# Mutating a minibinder against a Mytilus SCP domain-containing protein

The target is an SCP domain-containing protein from Mytilus.

Target sequence: MSCFGCSPQYPSVKQFTSEGLILHNTIRRKHNVPPLKFAKDLVQHAQEWAEYLVKTNQDTPEVQHLRRKNIGQNITVKDSYENYAVDYSAEDIIKEWYSGVDIYQPYFGREPPPLEIIKGYGHFSQMVWKDTKEMGMGKAIGNDRTVIVASYRPAGNGLTKFTDNVKEPNDKVLIFKYFKM

Starting binder sequence: SDEEMDKLMEEILEKLRKYFGDDAEKVLKEMIKEVFSDGVGPAFEEVKVLMNLLAEEYIEKYKKKQ

Backbone model:
């Protein structure tokens, strides 16, 4: 039985996953919320889902699979052209997901309109969700696409719970200045 | 539950068929992509609210094109 996270085929995925957690926790510290920990089942969940979406060429998990309580997801599909896949670093993906903080600015301290979750800030707010405790992250690279999945428990982005779970960031985020996030 | 989610999706599909006809399933697929890719939690009530609001938005955009 192969060890989860020990696959020799994808050493860059193991590093990607570890860097993803570190970057989440750097951001979470700036947002005054506790750090996340890996959960082995969430790492496996995220990786298996990324691989499924590459294999099936689907853009999202099937609805019946998403009914599992307490697991939220950030999913990004990067289609590539010309018969090769493009790899992405953890910094690339975290910067993209975090960019929703700009849209979120007017909503710190209150409840945002629900549709804004899916129109811009949902990836960001899940990353910094105070009550989320655990995560896993995976990446799959196929011929025509790269899929990145993060899985979170408890799930964030619960309606009526944004005020208590999405905290305003500190004045400076040195890491963002350095990486131009 | 599985049954609640399936019923929700069918109810939304029926609304969409009224406006989009044969394209309704394609529209529903795009809506599912929008809702489930952006960190929405798996709780049925959040999905229900977002899917219904998004359907209204798609329908309103369709009506403006008419």
């Amino acid at each position: 039985m192969s060890c989860f996270g020990c696959s020799p085929q994808y050493p860059s995925v193991k590093q990607f996953t570890s860097e993803g957690l570190i970057l989440h926790n750097t951001i979470r510290r700036k947002h005054n919320v506790p750090p996340l920990k890996f959960a082995k089942d969430l790492v496996q969940h995220a990786q298996e889902w990324a691989e499924y979406l590459v294999k099936t060429n689907q853009d999202t998990p099937e609805v019946q699979h998403l009914r599992r309580k307490n697991i939220g997801q950030n999913i990004t599909v990067k289609d590539s052209y010309e018969n090769y896949a493009v790899d992405y670093s953890a910094e690339d993906i975290i910067k993209e997901w975090y960019s929703g903080v700009d849209i979120y600015q007017p909503y710190f301290g209150r409840e945002p309109p629900p549709l804004e979750i899916i129109k811009g800030y949902g990836h960001f707010s899940q990353m910094v969700w105070k009550d989320t405790k655990e995560m896993g992250m995976g990446k799959a690279i196929g011929n025509d696409r790269t899929v990145i999945v993060a899985s979170y428990r408890p799930a964030g982005n619960g309606l009526t719970k944004f005020t208590d779970n999405v905290k305003e960031p500190n004045d400076k985020v040195l890491i963002f200045k350095y990486f131009k996030m | 539950s599985d049954e609640e989610m399936d019923k929700l999706m069918e109810e939304i599909l029926e609304k969409l068929r009224k406006y989009f006809g044969d394209d309704a399933e394609k529209v529903l697929k795009e809506m599912i992509k929008e809702v489930f890719s952006d960190g929405v939690g798996p709780a049925f009530e959040e999905v229900k609210v977002l899917m219904n609001l998004l359907a209204e938005e798609y329908i309103e955009k369709y009506k403006k094109k008419q």

All structures and binding outcomes here are computed, not measured.

## 1. Mutant G41D

G41D is predicted to diminish binding greatly relative to the starting design, our first baseline. Binder Gly41 sits in a loop and only grazes target Ala155. With aspartate there, the binder cannot be placed reliably, perhaps because the position has little room for a side chain.

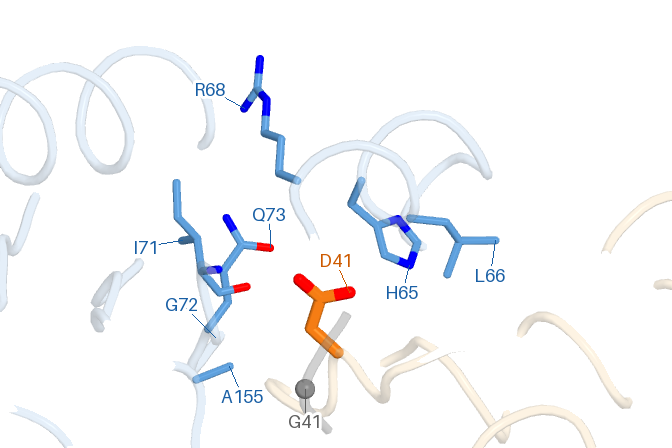
G41D near target Gln73 and Ala155, with the old residue gray, the new one orange and target residues blue. These views use one predicted model apiece and draw its polar contacts as dashes; the discussion ignores those that don't recur across predictions.

## 2. Mutant G39Q

With G39Q, predicted binding is essentially unchanged. Gly39, in the same binder loop, makes a backbone-to-backbone hydrogen bond with target Gln73. Glutamine only brushes target Gln73, Ile117, Ile118 and His123, while binder Val40 gains contact with that Gln73. The changes may offset each other, and glycine stays.

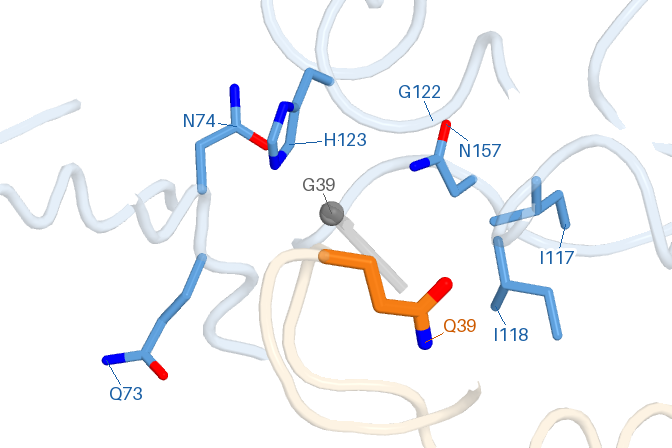
G39Q beside target Gln73, Ile117, Ile118 and His123.

## 3. Mutant P42L

P42L is predicted to boost binding and becomes the baseline. The binder's loop proline has no stable partner, whereas leucine rests against target Ile117, a plausible hydrophobic gain.

The pose also shifts. Binder Gly39 moves its backbone hydrogen bond from target Gln73 to Ile75, binder Gly41 pairs with the backbone of target Gln73, and binder Phe36 meets target Pro61. Removing proline's rigid ring may help the loop line up along this target strand.

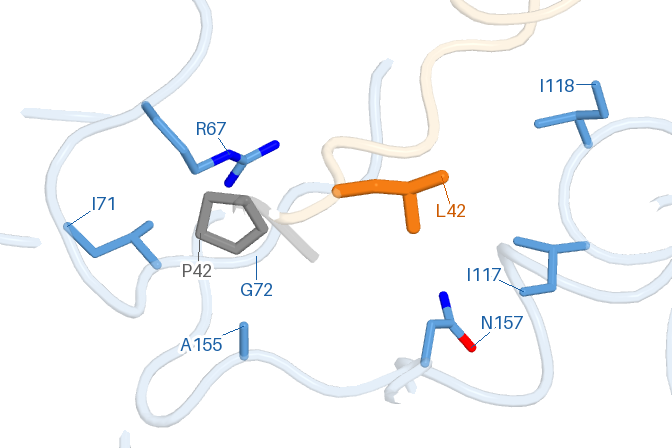
P42L near target Ile117, Ile118 and Asn157.

## 4. Mutant K33L

K33L gives a poorer predicted binder and is dropped. Lys33, in the binder's second helix, forms a salt bridge with target Asp59 in the starting design but has no lasting contact in the baseline. Leucine lies against target Asp59 and Thr60, polar residues that probably suit it badly.

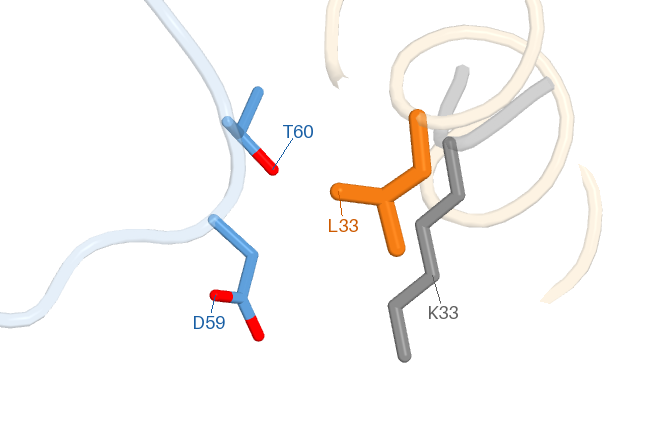
K33L beside target Asp59 and Thr60.

## 5. Mutant L42E

Predicted affinity is far lower with L42E. Binder Leu42 leans on target Ile117 in the baseline, and with glutamate no dependable pose emerges. A carboxylate is costly to strip of water, which likely makes it a poor partner for isoleucine. Leucine stays.

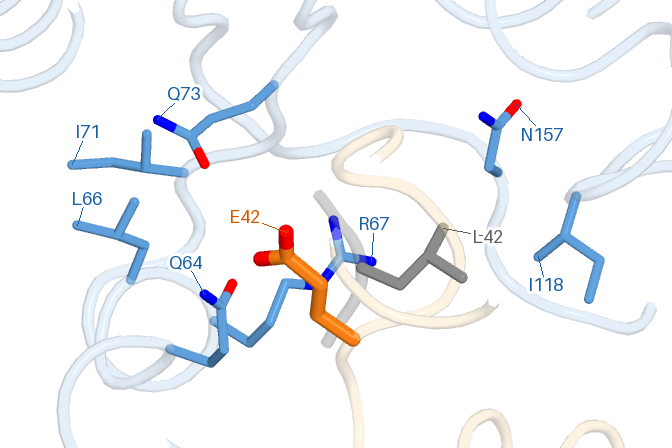
L42E with target Ile71, Gln73, Ile118 and Asn157.

## 6. Mutant G41N

G41N weakens predicted binding and is set aside. The backbone hydrogen bond from binder Gly41 to target Gln73 gives way to glancing contacts with target Leu66, Gly72 and Gln73. Asparagine is neutral, so charge alone is unlikely to explain this position's sensitivity.

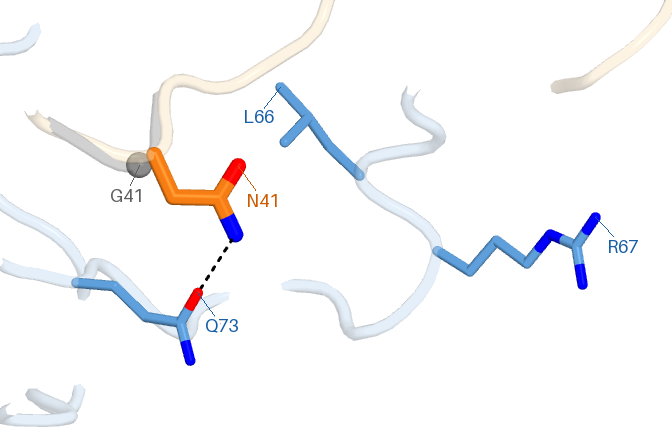
G41N near target Leu66, Arg67 and Gln73.

## 7. Mutant A43N

A43N makes a much poorer predicted binder, so the baseline stands. Ala43, in the binder loop, has no consistent target contact, yet asparagine leaves the binding pose uncertain. The contacts do not explain this result.

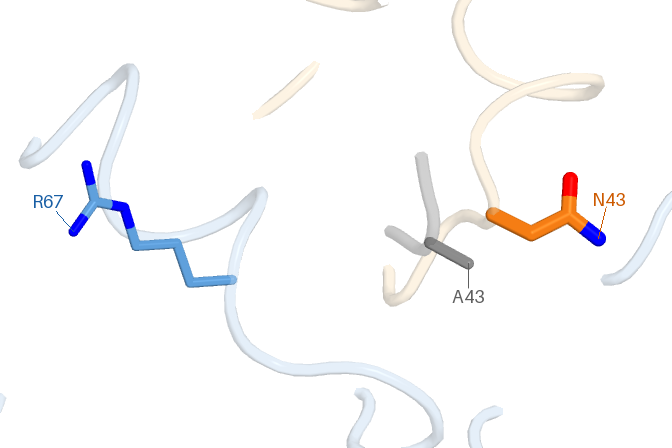
A43N beside target Arg67.

## 8. Mutant V40H

V40H leaves predicted affinity about the same. In the binder loop, Val40 touches target Gly122. Histidine also reaches target Ile117, Ile118 and His123 and pairs its backbone with target Gln73. Meanwhile, the backbone bond to target Ile75 passes from binder Gly39 to Asp38. Broader contact brings no evident advantage, and valine is retained.

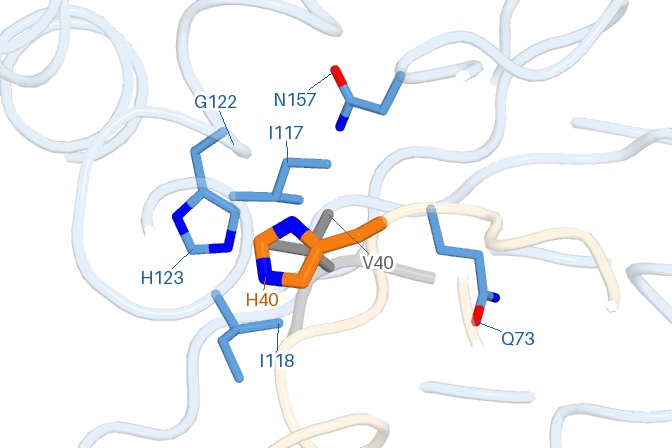
V40H among target Gln73, Ile117, Ile118, Gly122 and His123.

## 9. Mutant G41P

With G41P, predicted binding is sharply reduced. Binder Gly41 pairs with the backbone of target Gln73, while the mutant has no trustworthy pose. Proline lacks an amide hydrogen and restricts backbone angles, either of which could disrupt that pairing. Glycine remains.

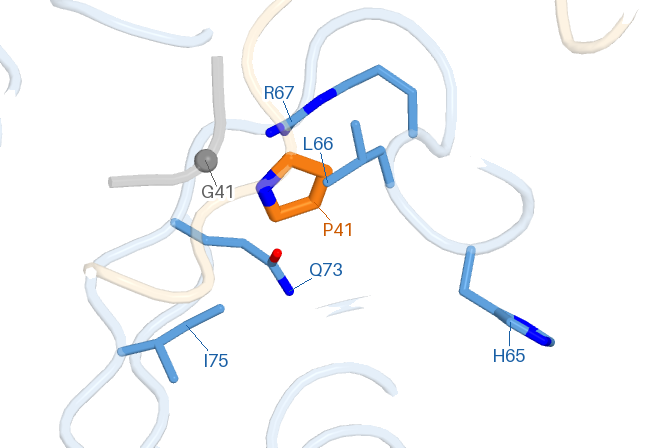
G41P laid onto the baseline's pose, near target Leu66, Gln73 and Ile75.

## 10. Mutant E46S

E46S is predicted to diminish binding and is not kept. Glu46, in the binder's third helix, lies against target Gly158 and Leu159 and hydrogen-bonds to the latter's backbone. Serine only skims these residues and target Asn157, probably because it is too short. Binder Phe36 also loses contact with target Pro61.

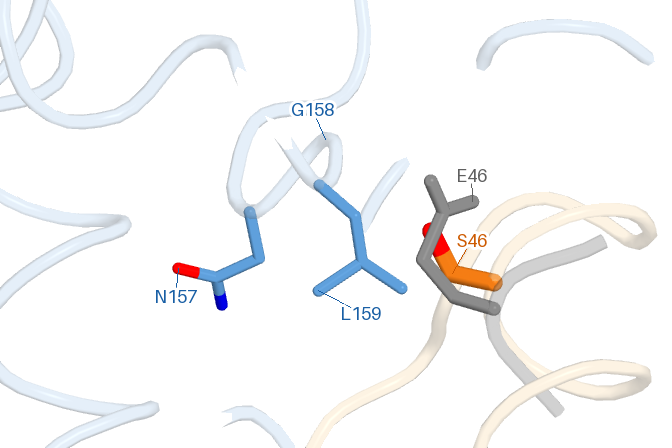
E46S beside target Asn157, Gly158 and Leu159.

## 11. Mutant A43Q

Predicted binding is stronger with A43Q, making P42L+A43Q the baseline. Where alanine has no steady partner, glutamine hydrogen-bonds to the backbone of target Asn70 and Ile71 and nestles against target Asn70 and Ala155. Binder Asp38 and Leu50 also gain contact with target Ile118, and binder Glu57 with target Leu115.

Compare asparagine, which carries the same amide. Glutamine's extra methylene may provide the reach these hydrogen bonds need.

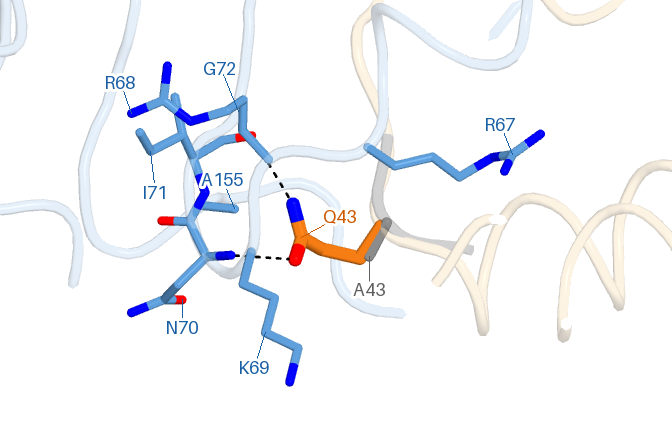
A43Q near target Asn70, Ile71 and Ala155.

## 12. Mutant G41Y

G41Y lowers predicted affinity and is discarded. Tyrosine keeps glycine's backbone bond to target Gln73 and adds packing against it, while binder Asp2 meets target Gln64. These contacts do not account for the decline. Since every substitution tried here fares worse, the loop may depend on glycine's small size or flexibility.

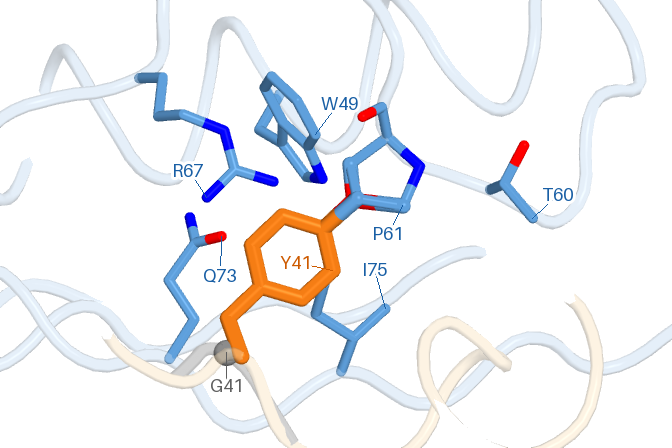
G41Y with target Trp49, Pro61, Gln73 and Ile75.

## 13. Mutant L50I

L50I leaves predicted binding roughly unchanged. In the binder's third helix, Leu50 covers target Pro114, Leu115 and Ile118, and isoleucine exchanges Leu115 for Ile117 in that patch. Binder Glu34 gains a salt bridge with target Lys119, and binder Phe36 touches target Glu62. The patch appears to accept either aliphatic shape, and leucine stays.

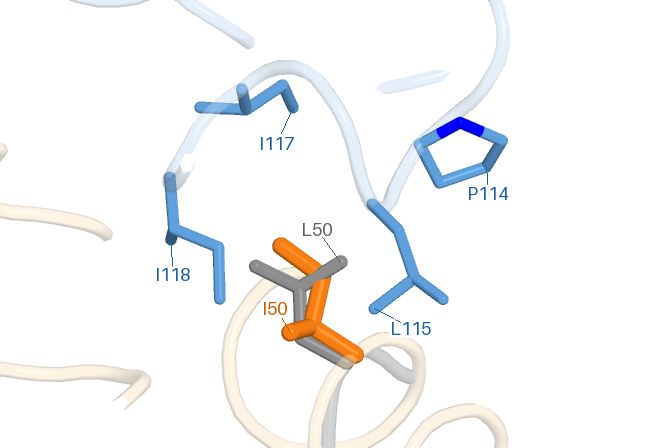
L50I against target Pro114, Leu115, Ile117 and Ile118.

## 14. Mutant Q43D

Predicted binding is far weaker with Q43D, so glutamine is kept. Aspartate forms a salt bridge with target Arg67 but gives up the bonds to the backbone of target Asn70 and Ile71. Binder Leu42, Leu50 and Glu57 also lose contact with target Ile117, Ile118 and Leu115, respectively. Like asparagine, aspartate may be too short to do glutamine's job.

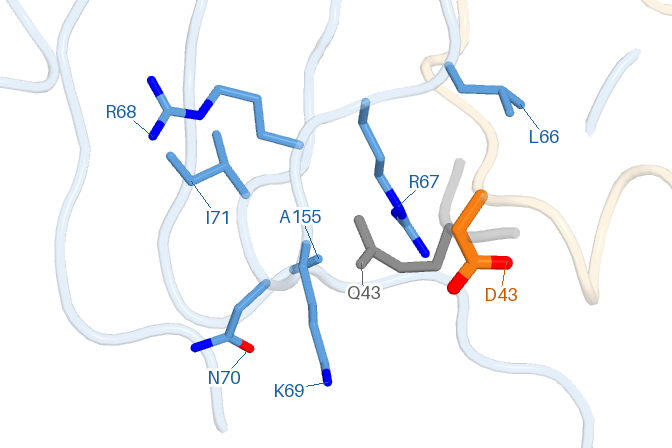
Q43D near target Arg67, Asn70 and Ile71.

## 15. Mutant E14G

E14G is neither a better nor a poorer predicted binder and is not carried forward. At this position in the binder's first helix, neither residue steadily engages the target, which probably explains the tolerance. Binder Leu42 gains contact with target Asn157, without apparent benefit.

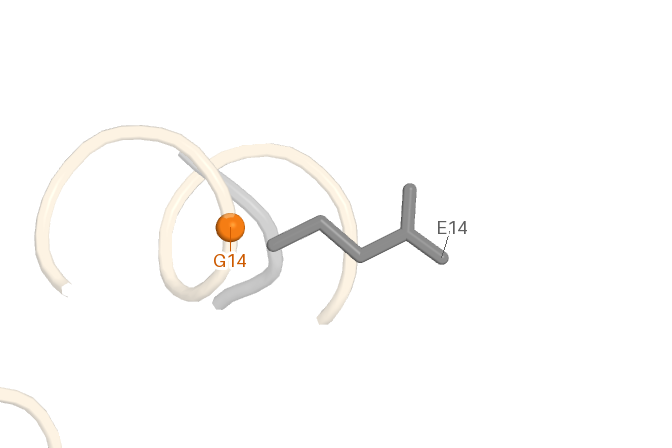
E14G, with no target residue close enough to draw.

## 16. Mutant D38S

Predicted binding is improved by D38S, which joins the baseline. In the binder loop, Asp38 contacts target Ile118 and makes a backbone hydrogen bond to target His123. Serine keeps only the Ile118 contact, and binder Val40 loses a contact with target His123. These losses do not explain the gain, though removing a charge beside a hydrophobic residue might help.

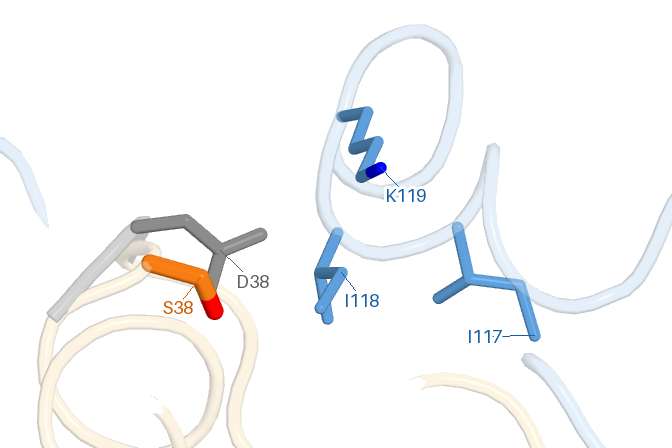
D38S beside target Ile117, Ile118 and Lys119.

## 17. Mutant L53W

L53W reduces predicted binding and is not adopted. In the binder's third helix, both leucine and tryptophan sit on target Pro114 and Leu115. Binder Glu34 gains a salt bridge with target Lys119, but binder Leu50 loses target Ile118. The bulky ring may disturb the neighbouring packing.

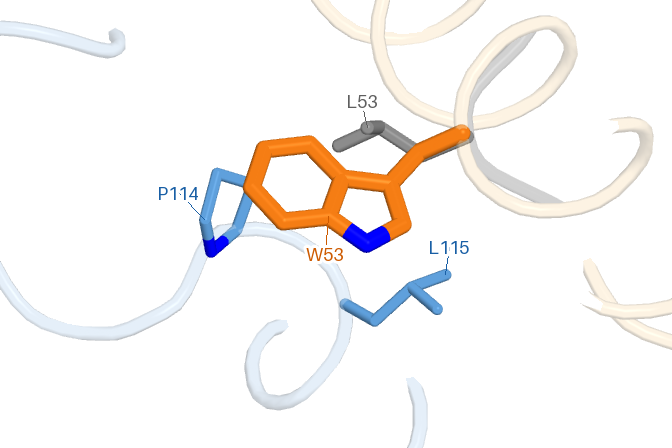
L53W against target Pro114 and Leu115.

## The final design and what this target wants

The best design is D38S+P42L+A43Q, a far better predicted binder than the start, with a confidently modelled interface.

Final binder sequence: SDEEMDKLMEEILEKLRKYFGDDAEKVLKEMIKEVFSSGVGLQFEEVKVLMNLLAEEYIEKYKKKQ

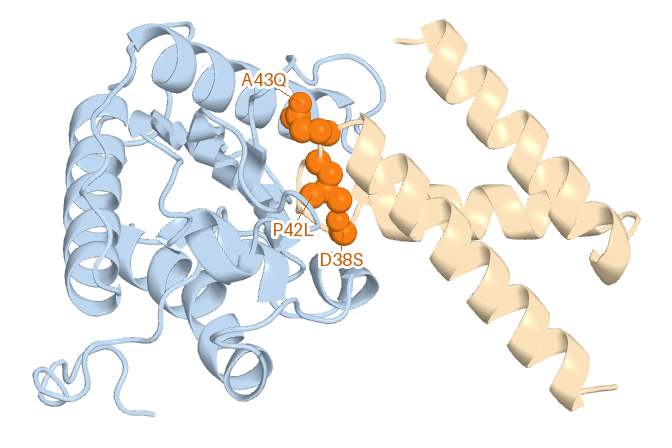
The final complex, with the target pale blue, the binder pale orange and the side chains of D38S+P42L+A43Q as orange spheres.

The predictions favor a binder loop that pairs backbone to backbone with a target strand, joining binder Gly39 and Gly41 to target Ile75 and Gln73, respectively. Glycine is preferred over every alternative tried at 41. The loop does best with a hydrophobic leucine at 42 for target Ile117, a long, neutral glutamine at 43 for the backbone of target Asn70 and Ile71, and a small, uncharged serine at 38 beside target Ile118. Binder position 40 accepts valine or histidine.

The binder's third helix supplies the rest of the modelled interface. Its Glu46 reaches the backbone of target Leu159, and its Val49 rests on the same residue. Its aliphatic Leu50, Leu53 and Leu54 cover the target patch of Pro114, Leu115 and Ile118, while its Glu57 forms a salt bridge with target Lys119. Binder positions 49, 54 and 57 are untested by mutation.

The predictions argue against replacing binder Gly41, and against glutamate at 42, the shorter asparagine or aspartate at 43, serine at 46, tryptophan at 53 and leucine at 33. They favor side chains matched in length and polarity to their site over simply adding contacts.